# Nanobody variants against a helix-turn-helix protein

The target is the helix-turn-helix type 11 domain-containing protein from Methanosarcinales.

Target sequence, possibly a single domain: MNPTKSKILEALNEAAEPMSIGEIAKAIDVSWATAKTNILELSQDKLLNIKKFGKNWIIWVDASNETMETCSKYRR

Starting nanobody, numbered sequentially rather than by an antibody scheme: QVQLVESGGGLVQTGDSLRLSCAASGRTDSLIAMGWFRQAPGKERELVAAIYLAVDAPYYADFAKGRFTISRDNAKNMLYLRMSSLKPEDTAVYYCAALEKNSNVKRPEFYDYWGQGTQVTVSS

Computed backbone of the complex, before any changes:
């Protein structure tokens, strides 16, 4: 078991809103690069969702329309 | 297309340990996670623990941390919940559940398959 992946999934399940890579990295106390790599691996396993707004990525585990509506706030 | 059958519930005393089992059958290869929920009389069904199958990553409710352990046996399609230091407030029907289309493991409304439940009663 990868403890970084566990911490990412825990943070996303506890979060009230989708999180950026930077917010996840800060929450679990790892580098931005470490968080990004593990987020991409989890996405390949279909364990989280990513929406890309240019360089900014928004990550969540909830597939509800409420989460998608929240994601639209980050476009502007 | 997934069937879940729980076993291992029963009557125990405060401080005892108990292991619940869940046998999964059918099309299990598309599942994202499996979990244990519980429901006490008059209360809403709540997550106890879940495990993301592809990465073996557990997620625990706060009340379960340090007392309960979720695990699985992939070869046998079994999910387990080992409960230790049991208290009367742990008295509930415990349900095995499986998640196919969502990755949020906390919400019971996202789980696609449910077992029938097994009663756990903890006496003082």
């Amino acid at each position: 078991m990868n403890p970084t992946k566990s911490k990412i999934l825990e943070a996303l399940n506890e979060a009230a809103e989708p999180m950026s890579i930077g917010e996840i990295a800060k929450a679990i106390d790892v580098s931005w690069a470490t968080a990004k790599t593990n987020i991409l691996e989890l996405s390949q396993d279909k364990l989280l969702n990513i929406k890309k707004f240019g360089k900014n990525w928004i990550i969540w585990v909830d597939a509800s329309n409420e989460t998608m509506e929240t994601c639209s706030k980050y476009r502007r | 297309q997934v069937q879940l059958v729980e076993s291992g519930g029963g009557l125990v005393q405060t401080g005892d340990s108990l292991r619940l089992s869940c046998a999964a059958s059918g099309r299990t290869d598309s599942l994202i996670a499996m979990g244990w929920f519980r429901q006490a009389p008059g209360k809403e069904r709540e997550l106890v623990a879940a495990i993301y199958l592809a990465v073996d990553a557990p997620y625990y409710a706060d009340f379960a941390k340090g007392r309960f352990t979720i695990s699985r046996d992939n070869a046998k399609n079994m999910l387990y919940l080992r409960m230790s230091s049991l208290k009367p407030e742990d008295t509930a029907v415990y349900y095995c559940a499986a998640l196919e289309k969502n990755s949020n493991v906390k919400r019971p409304e996202f789980y696609d398959y449910w077992g029938q439940g097994t009663q756990v009663t903890v006496s003082s």

All structures and binding effects described here were computed, and none was measured.

## 1. Y52F/D56S/N104D/V105T

In the binder's CDR2, Tyr52 lay against target Leu9 and Leu47 and hydrogen-bonded to Asn13, while Asp56 grazed Met1. In CDR3, Asn104 touched target Val61 and Asp62, pairing backbones with Val61, and the Val105 backbone bonded to Asn13.

Predicted affinity decreased sharply, and no reliable pose emerged. Removing the tyrosine hydroxyl or placing an acid beside target Asp62 could have been responsible, but the substitutions were not separated.

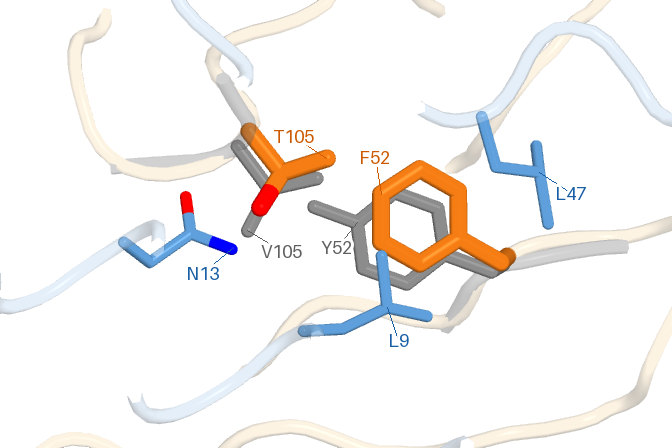
Y52F and V105T overlaid on the earlier pose near target Leu9, Asn13 and Leu47, with old side chains gray, new ones orange and target residues blue. Only one of the repeated predictions is pictured each time, with dashes for its possible hydrogen bonds; the text goes by what most predictions agree on, which may be fewer bonds.

## 2. V105D

This variant changed only binder Val105, whose backbone bonded to target Asn13. The result was a large predicted loss, with no dependable pose. Aspartate can form the same backbone bond, so the cost probably came from its side chain, perhaps through partial burial of a charge.

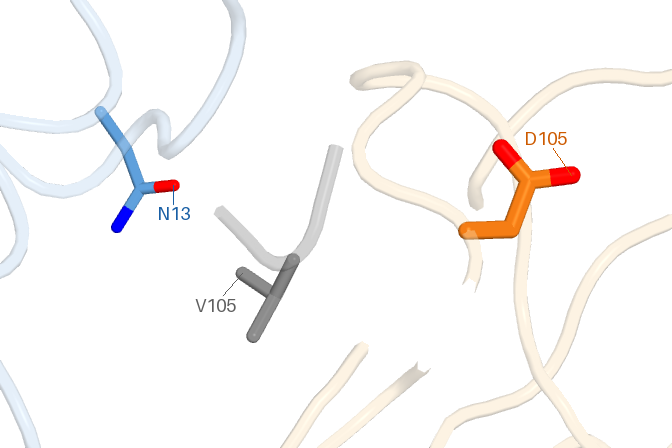
V105D overlaid on the earlier pose beside target Asn13.

## 3. P58R

Binder Pro58, in CDR2, rested against target Met1. Arginine decreased predicted affinity and left the binding arrangement uncertain. Proline restricts the backbone and may have helped hold the loop in shape.

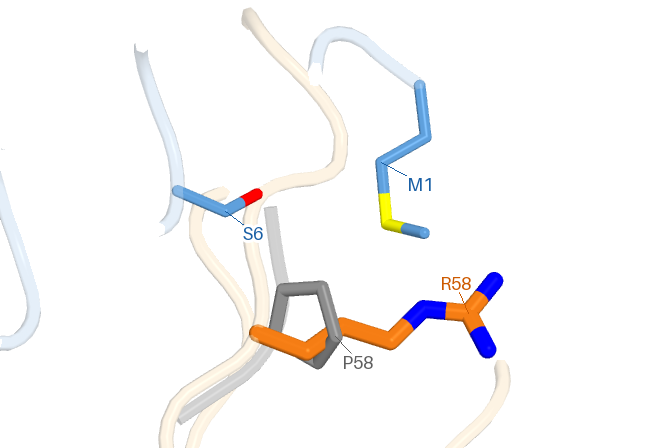
P58R with target Met1 and Ser6.

## 4. F110A

Binder Phe110, in CDR3, only brushed target Asp62. With alanine, predicted affinity was essentially unchanged.

Ala110 made no lasting target contact. Binder Ser103 lost its backbone-directed bonds to target Leu47 and Val61, while Asn104 and Lys106 gained bonds to the Asn13 backbone. These shifts may have offset each other.

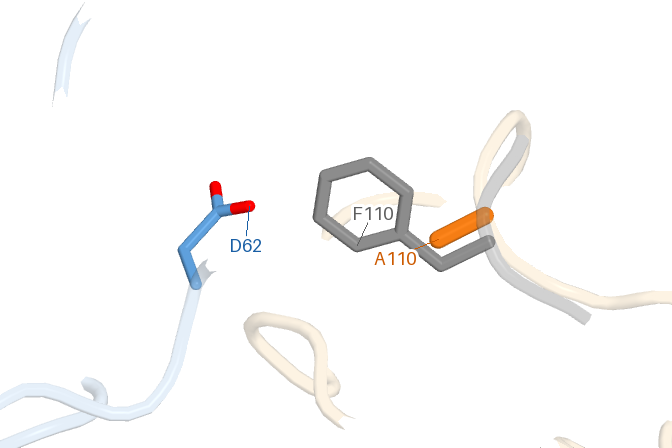
F110A with target Asp62.

## 5. F110Y

Here the same peripheral phenylalanine, near target Asp62, acquired a hydroxyl. Predicted affinity again held level. Tyr110 touched Asp62 and hydrogen-bonded to it, but an exposed bond may do little more than replace one with water. Neither substitution at 110 was kept.

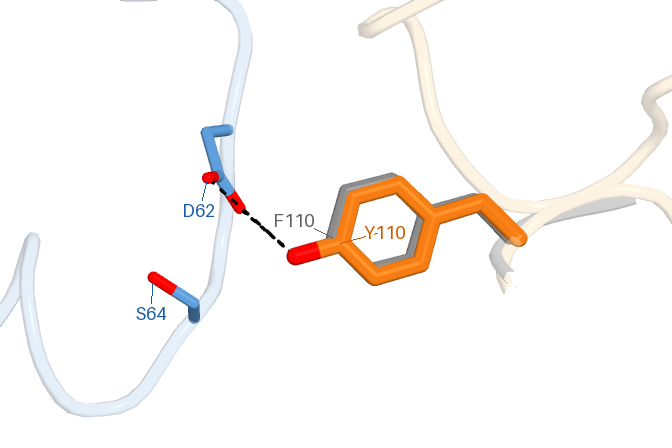
F110Y with target Asp62 and Ser64.

## 6. Y52F/S103L/K106S/F110N

Binder Ser103 nestled against target Leu47 and Val61 and bonded to their backbones, and Lys106 touched Asn13. They changed along with Tyr52, which bridged target Leu9, Leu47 and Asn13, and the peripheral Phe110.

A large predicted loss followed, and the complex could not be modelled reliably. Both Y52F and S103L removed hydrogen-bonding hydroxyls. Y52F also appeared in variant 1, making it a suspect, though it was never tested alone.

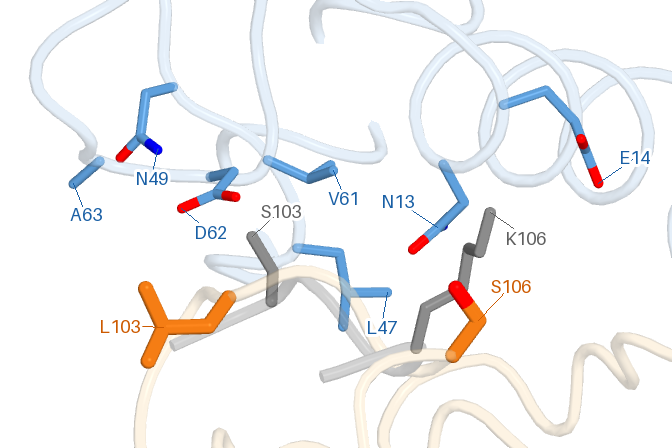
S103L and K106S with target residues including Asn13, Leu47 and Val61.

## 7. S103N

Binder Ser103, bonded to the backbones of target Leu47 and Val61, was replaced by a longer polar residue. Predicted affinity increased, and this variant became the current lead.

Asn103 reached target Ala63 and bonded to its backbone. Binder Asn102 met Leu47, while Asn104 left Val61 and, like Lys106, bonded to the Asn13 backbone. The gain may have come from the amide's reach and the accompanying resettling of CDR3.

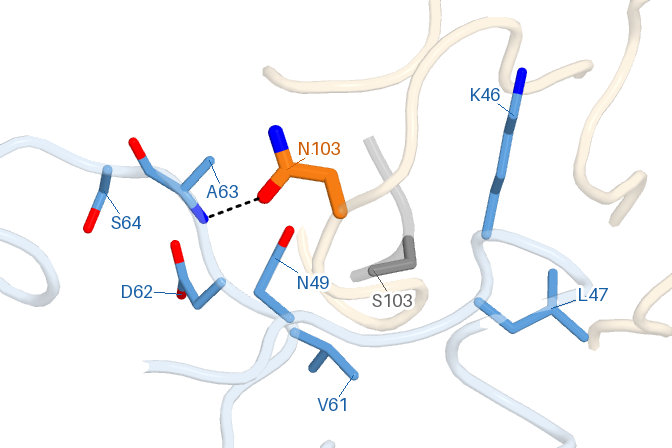
S103N with target residues including Leu47, Val61 and Ala63.

## 8. V105L

In the current lead, binder Val105 leaned on target Asn13 and bonded to it through the backbone. Leucine brought a predicted gain and was carried forward with Asn103. The contacts stayed the same and so did not explain the improvement, although a longer nonpolar side chain might cover Asn13 more fully.

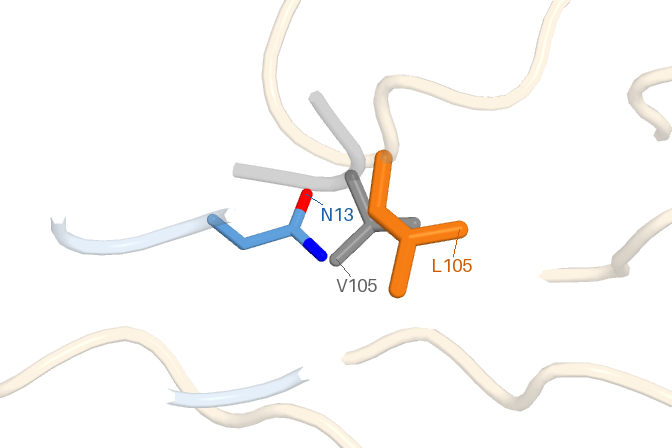
V105L beside target Asn13.

## 9. D56G/N103D/L105M/K106L

Binder Asn103 now sat among target Leu47, Val61 and Asp62, bonding to the Lys46 and Asp62 backbones. Leu105 held target Asn13, while Asp56 and Lys106 only skimmed Met1 and Asn13, respectively.

Predicted affinity decreased steeply, with no trustworthy pose. N103D swapped a hydrogen-bond donor for a negative charge near target Asp62, a plausible cause, but the other substitutions could also have contributed.

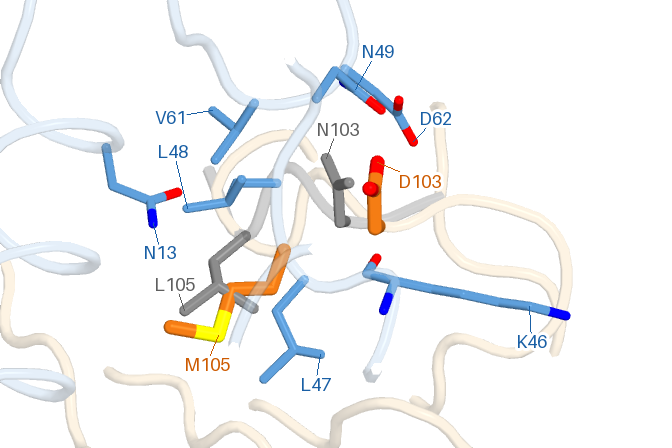
N103D and L105M overlaid on the earlier pose near target Asn13, Lys46, Leu47, Val61 and Asp62.

## 10. I32E

Binder Ile32, in CDR1, made a nonpolar contact with target Leu47. Glutamate caused a large predicted loss and left the pose unresolved. A carboxylate would probably shed water without compensation against that leucine, and target Asp45 might also repel it.

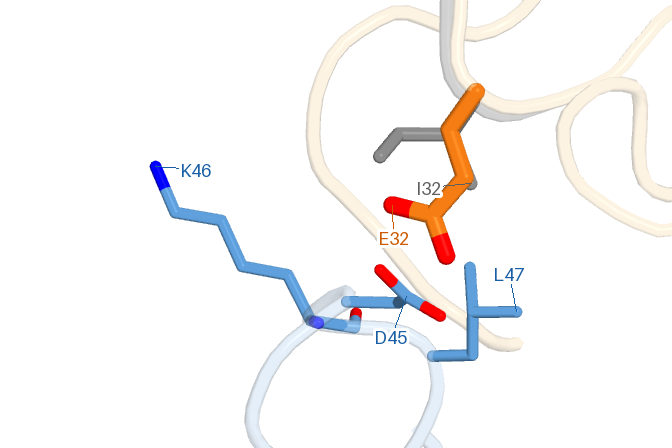
I32E overlaid on the earlier pose near target Asp45, Lys46 and Leu47.

## 11. Y59K

Binder Tyr59, in CDR2, lay across target Glu10, Asn13 and Glu14 and hydrogen-bonded to Glu14. With lysine, predicted affinity decreased greatly and no reliable pose was found. Although a positive charge suits glutamates, it apparently could not replace the ring's broad surface and well-placed hydroxyl.

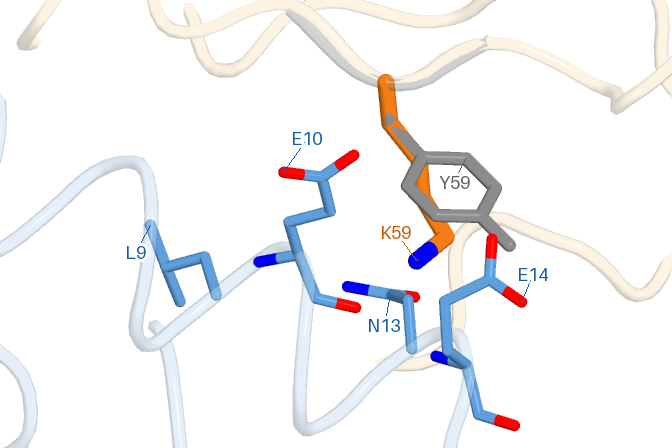
Y59K overlaid on the earlier pose near target Leu9, Glu10, Asn13 and Glu14.

## 12. N102L/N104R/L105V/R107Y

All these substitutions fell in CDR3. Binder Asn102 touched target Asp62, and Asn104 contacted Val61 and Asp62, bonding to the latter's backbone. Leu105 sat against target Asn13, and Arg107 grazed Ser64.

The combination gave a predicted gain and became the current lead, retaining Asn103 and restoring Val105.

Leu102 settled against target Leu47 and Leu48. Arg104 formed a salt bridge with target Asp62 and bonded to the Asn13 and Ala15 backbones. Val105 kept its backbone bond, and Tyr107 made no persistent contact. In CDR2, Ala54 gained contact with target Asp45, and Val55 with Leu42. Nonpolar burial and charge pairing were plausible contributors, but no single substitution could be credited.

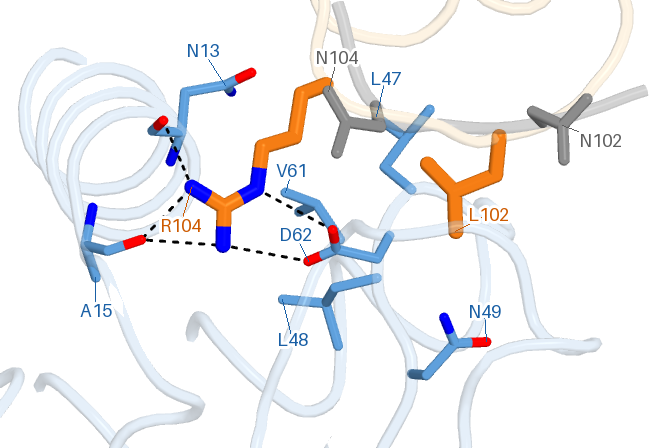
N104R and N102L with target residues including Asn13, Ala15, Leu47, Leu48 and Asp62.

## 13. R104L

Binder Arg104 linked target Asp62 with the Asn13 and Ala15 backbones. Replacing it produced a large predicted loss. Leu104 still touched target Asn13, Val61 and Asp62, but made neither the salt bridge nor the hydrogen bonds. This site appeared to need polar partners more than nonpolar bulk.

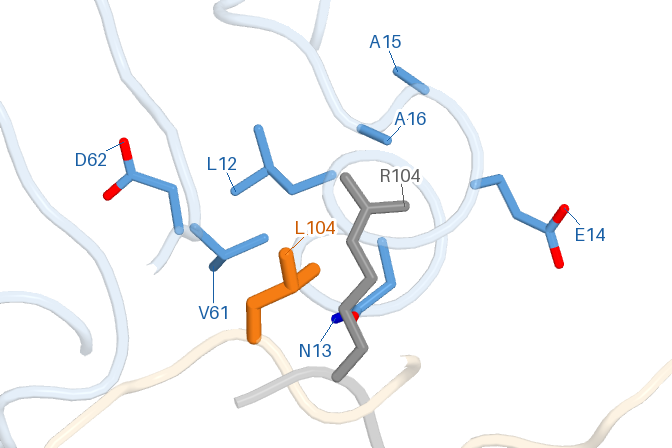
R104L with target residues including Asn13, Ala15, Val61 and Asp62.

## 14. L102D

Binder Leu102 rested on target Leu47 and Leu48. Predicted affinity decreased sharply with aspartate.

Asp102 left those leucines and bonded to the target Ala63 backbone, close to the like charge of Asp62. Binder Arg104 traded its bond to the Asn13 backbone for one to Leu12, and Val55 lost target Leu42. Repulsion and lost nonpolar contact probably both mattered.

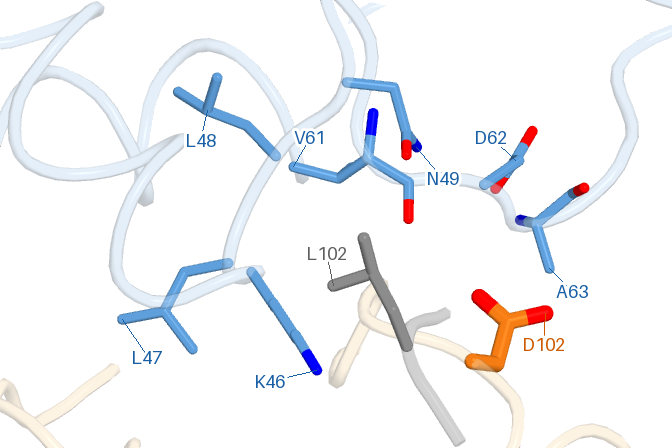
L102D with target residues including Leu47, Leu48, Asp62 and Ala63.

## 15. V55Y

Binder Val55, in CDR2, fitted against target Leu42 and Leu47. Tyrosine led to a large predicted loss.

Tyr55 kept both contacts, added target Lys5 and Asp45, and hydrogen-bonded to Asp45, while binder Ala54 lost its own contact with Asp45. The ring may have crowded the loop, but the contacts alone did not account for so large a decrease.

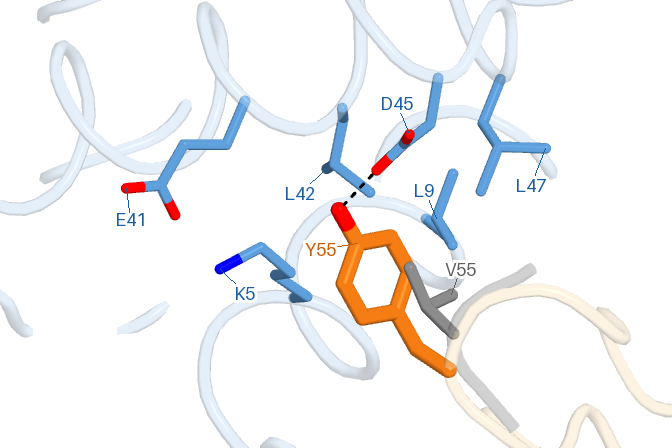
V55Y with target residues including Lys5, Leu42, Asp45 and Leu47.

## 16. L102I

Binder Leu102, against target Leu47 and Leu48, was exchanged for its isomer. Predicted affinity decreased heavily, and no dependable pose remained. Isoleucine branches closer to the backbone than leucine or the original asparagine, which may have disturbed the loop or its fit.

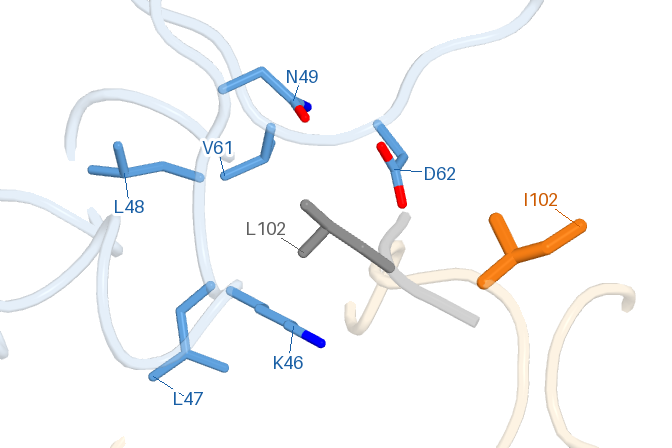
L102I with target residues including Leu47, Leu48 and Val61.

## 17. L53A

Binder Leu53, in CDR2, had no sustained contact with the target. Alanine gave a large predicted loss and an uncertain pose. Target contacts offered no explanation, but the leucine may have supported the loop from within the nanobody.

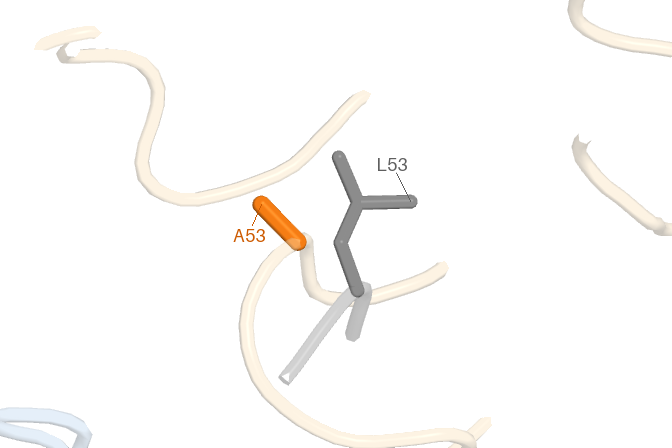
L53A, with no target residue close enough to be drawn.

## The best design

Variant 12 was the best overall, with a confidently modelled interface and a large predicted gain over the start. It differed from the starting nanobody by N102L/S103N/N104R/R107Y.

Final sequence: QVQLVESGGGLVQTGDSLRLSCAASGRTDSLIAMGWFRQAPGKERELVAAIYLAVDAPYYADFAKGRFTISRDNAKNMLYLRMSSLKPEDTAVYYCAALEKLNRVKYPEFYDYWGQGTQVTVSS

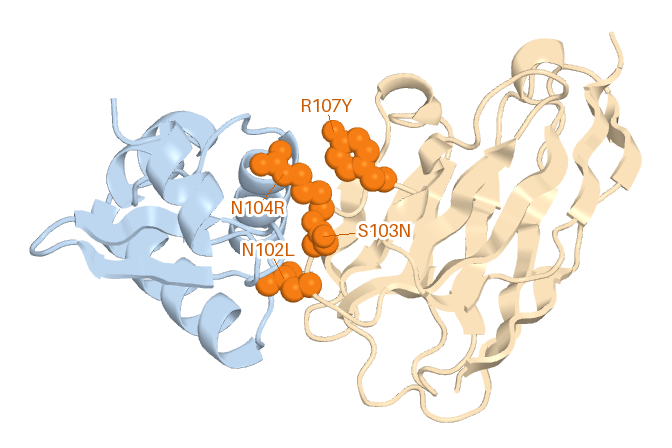
The final complex, with the target pale blue, the binder pale orange and side chains that differ from the start shown as orange spheres.

## What the target wants from a binder

The predictions favor well-fitted nonpolar side chains around target Leu42, Leu47 and Leu48: isoleucine at binder position 32, compact valine at 55 and leucine specifically at 102. They also favor keeping Leu53 and Pro58, probably for loop support.

Along the target helix bearing Glu10, Asn13 and Glu14, they favor binder Tyr59. Tyr52 and the salt bridge from framework Lys65 to target Glu10 also persisted, though neither was tested alone. Near target Val61 and Asp62, the preferred residues were asparagine at binder 103 and arginine at 104, which reached both Asp62 and the backbone around Asn13. Position 105 accommodated valine or leucine, with leucine ahead in the direct comparison, while 110 tolerated alanine and tyrosine without benefit.

The predictions disfavor acids at binder positions 32, 102 and 105, leucine at 104, lysine at 59, a bulky ring at 55 and isoleucine at 102. Matching shape and charge appeared to matter more than adding contacts.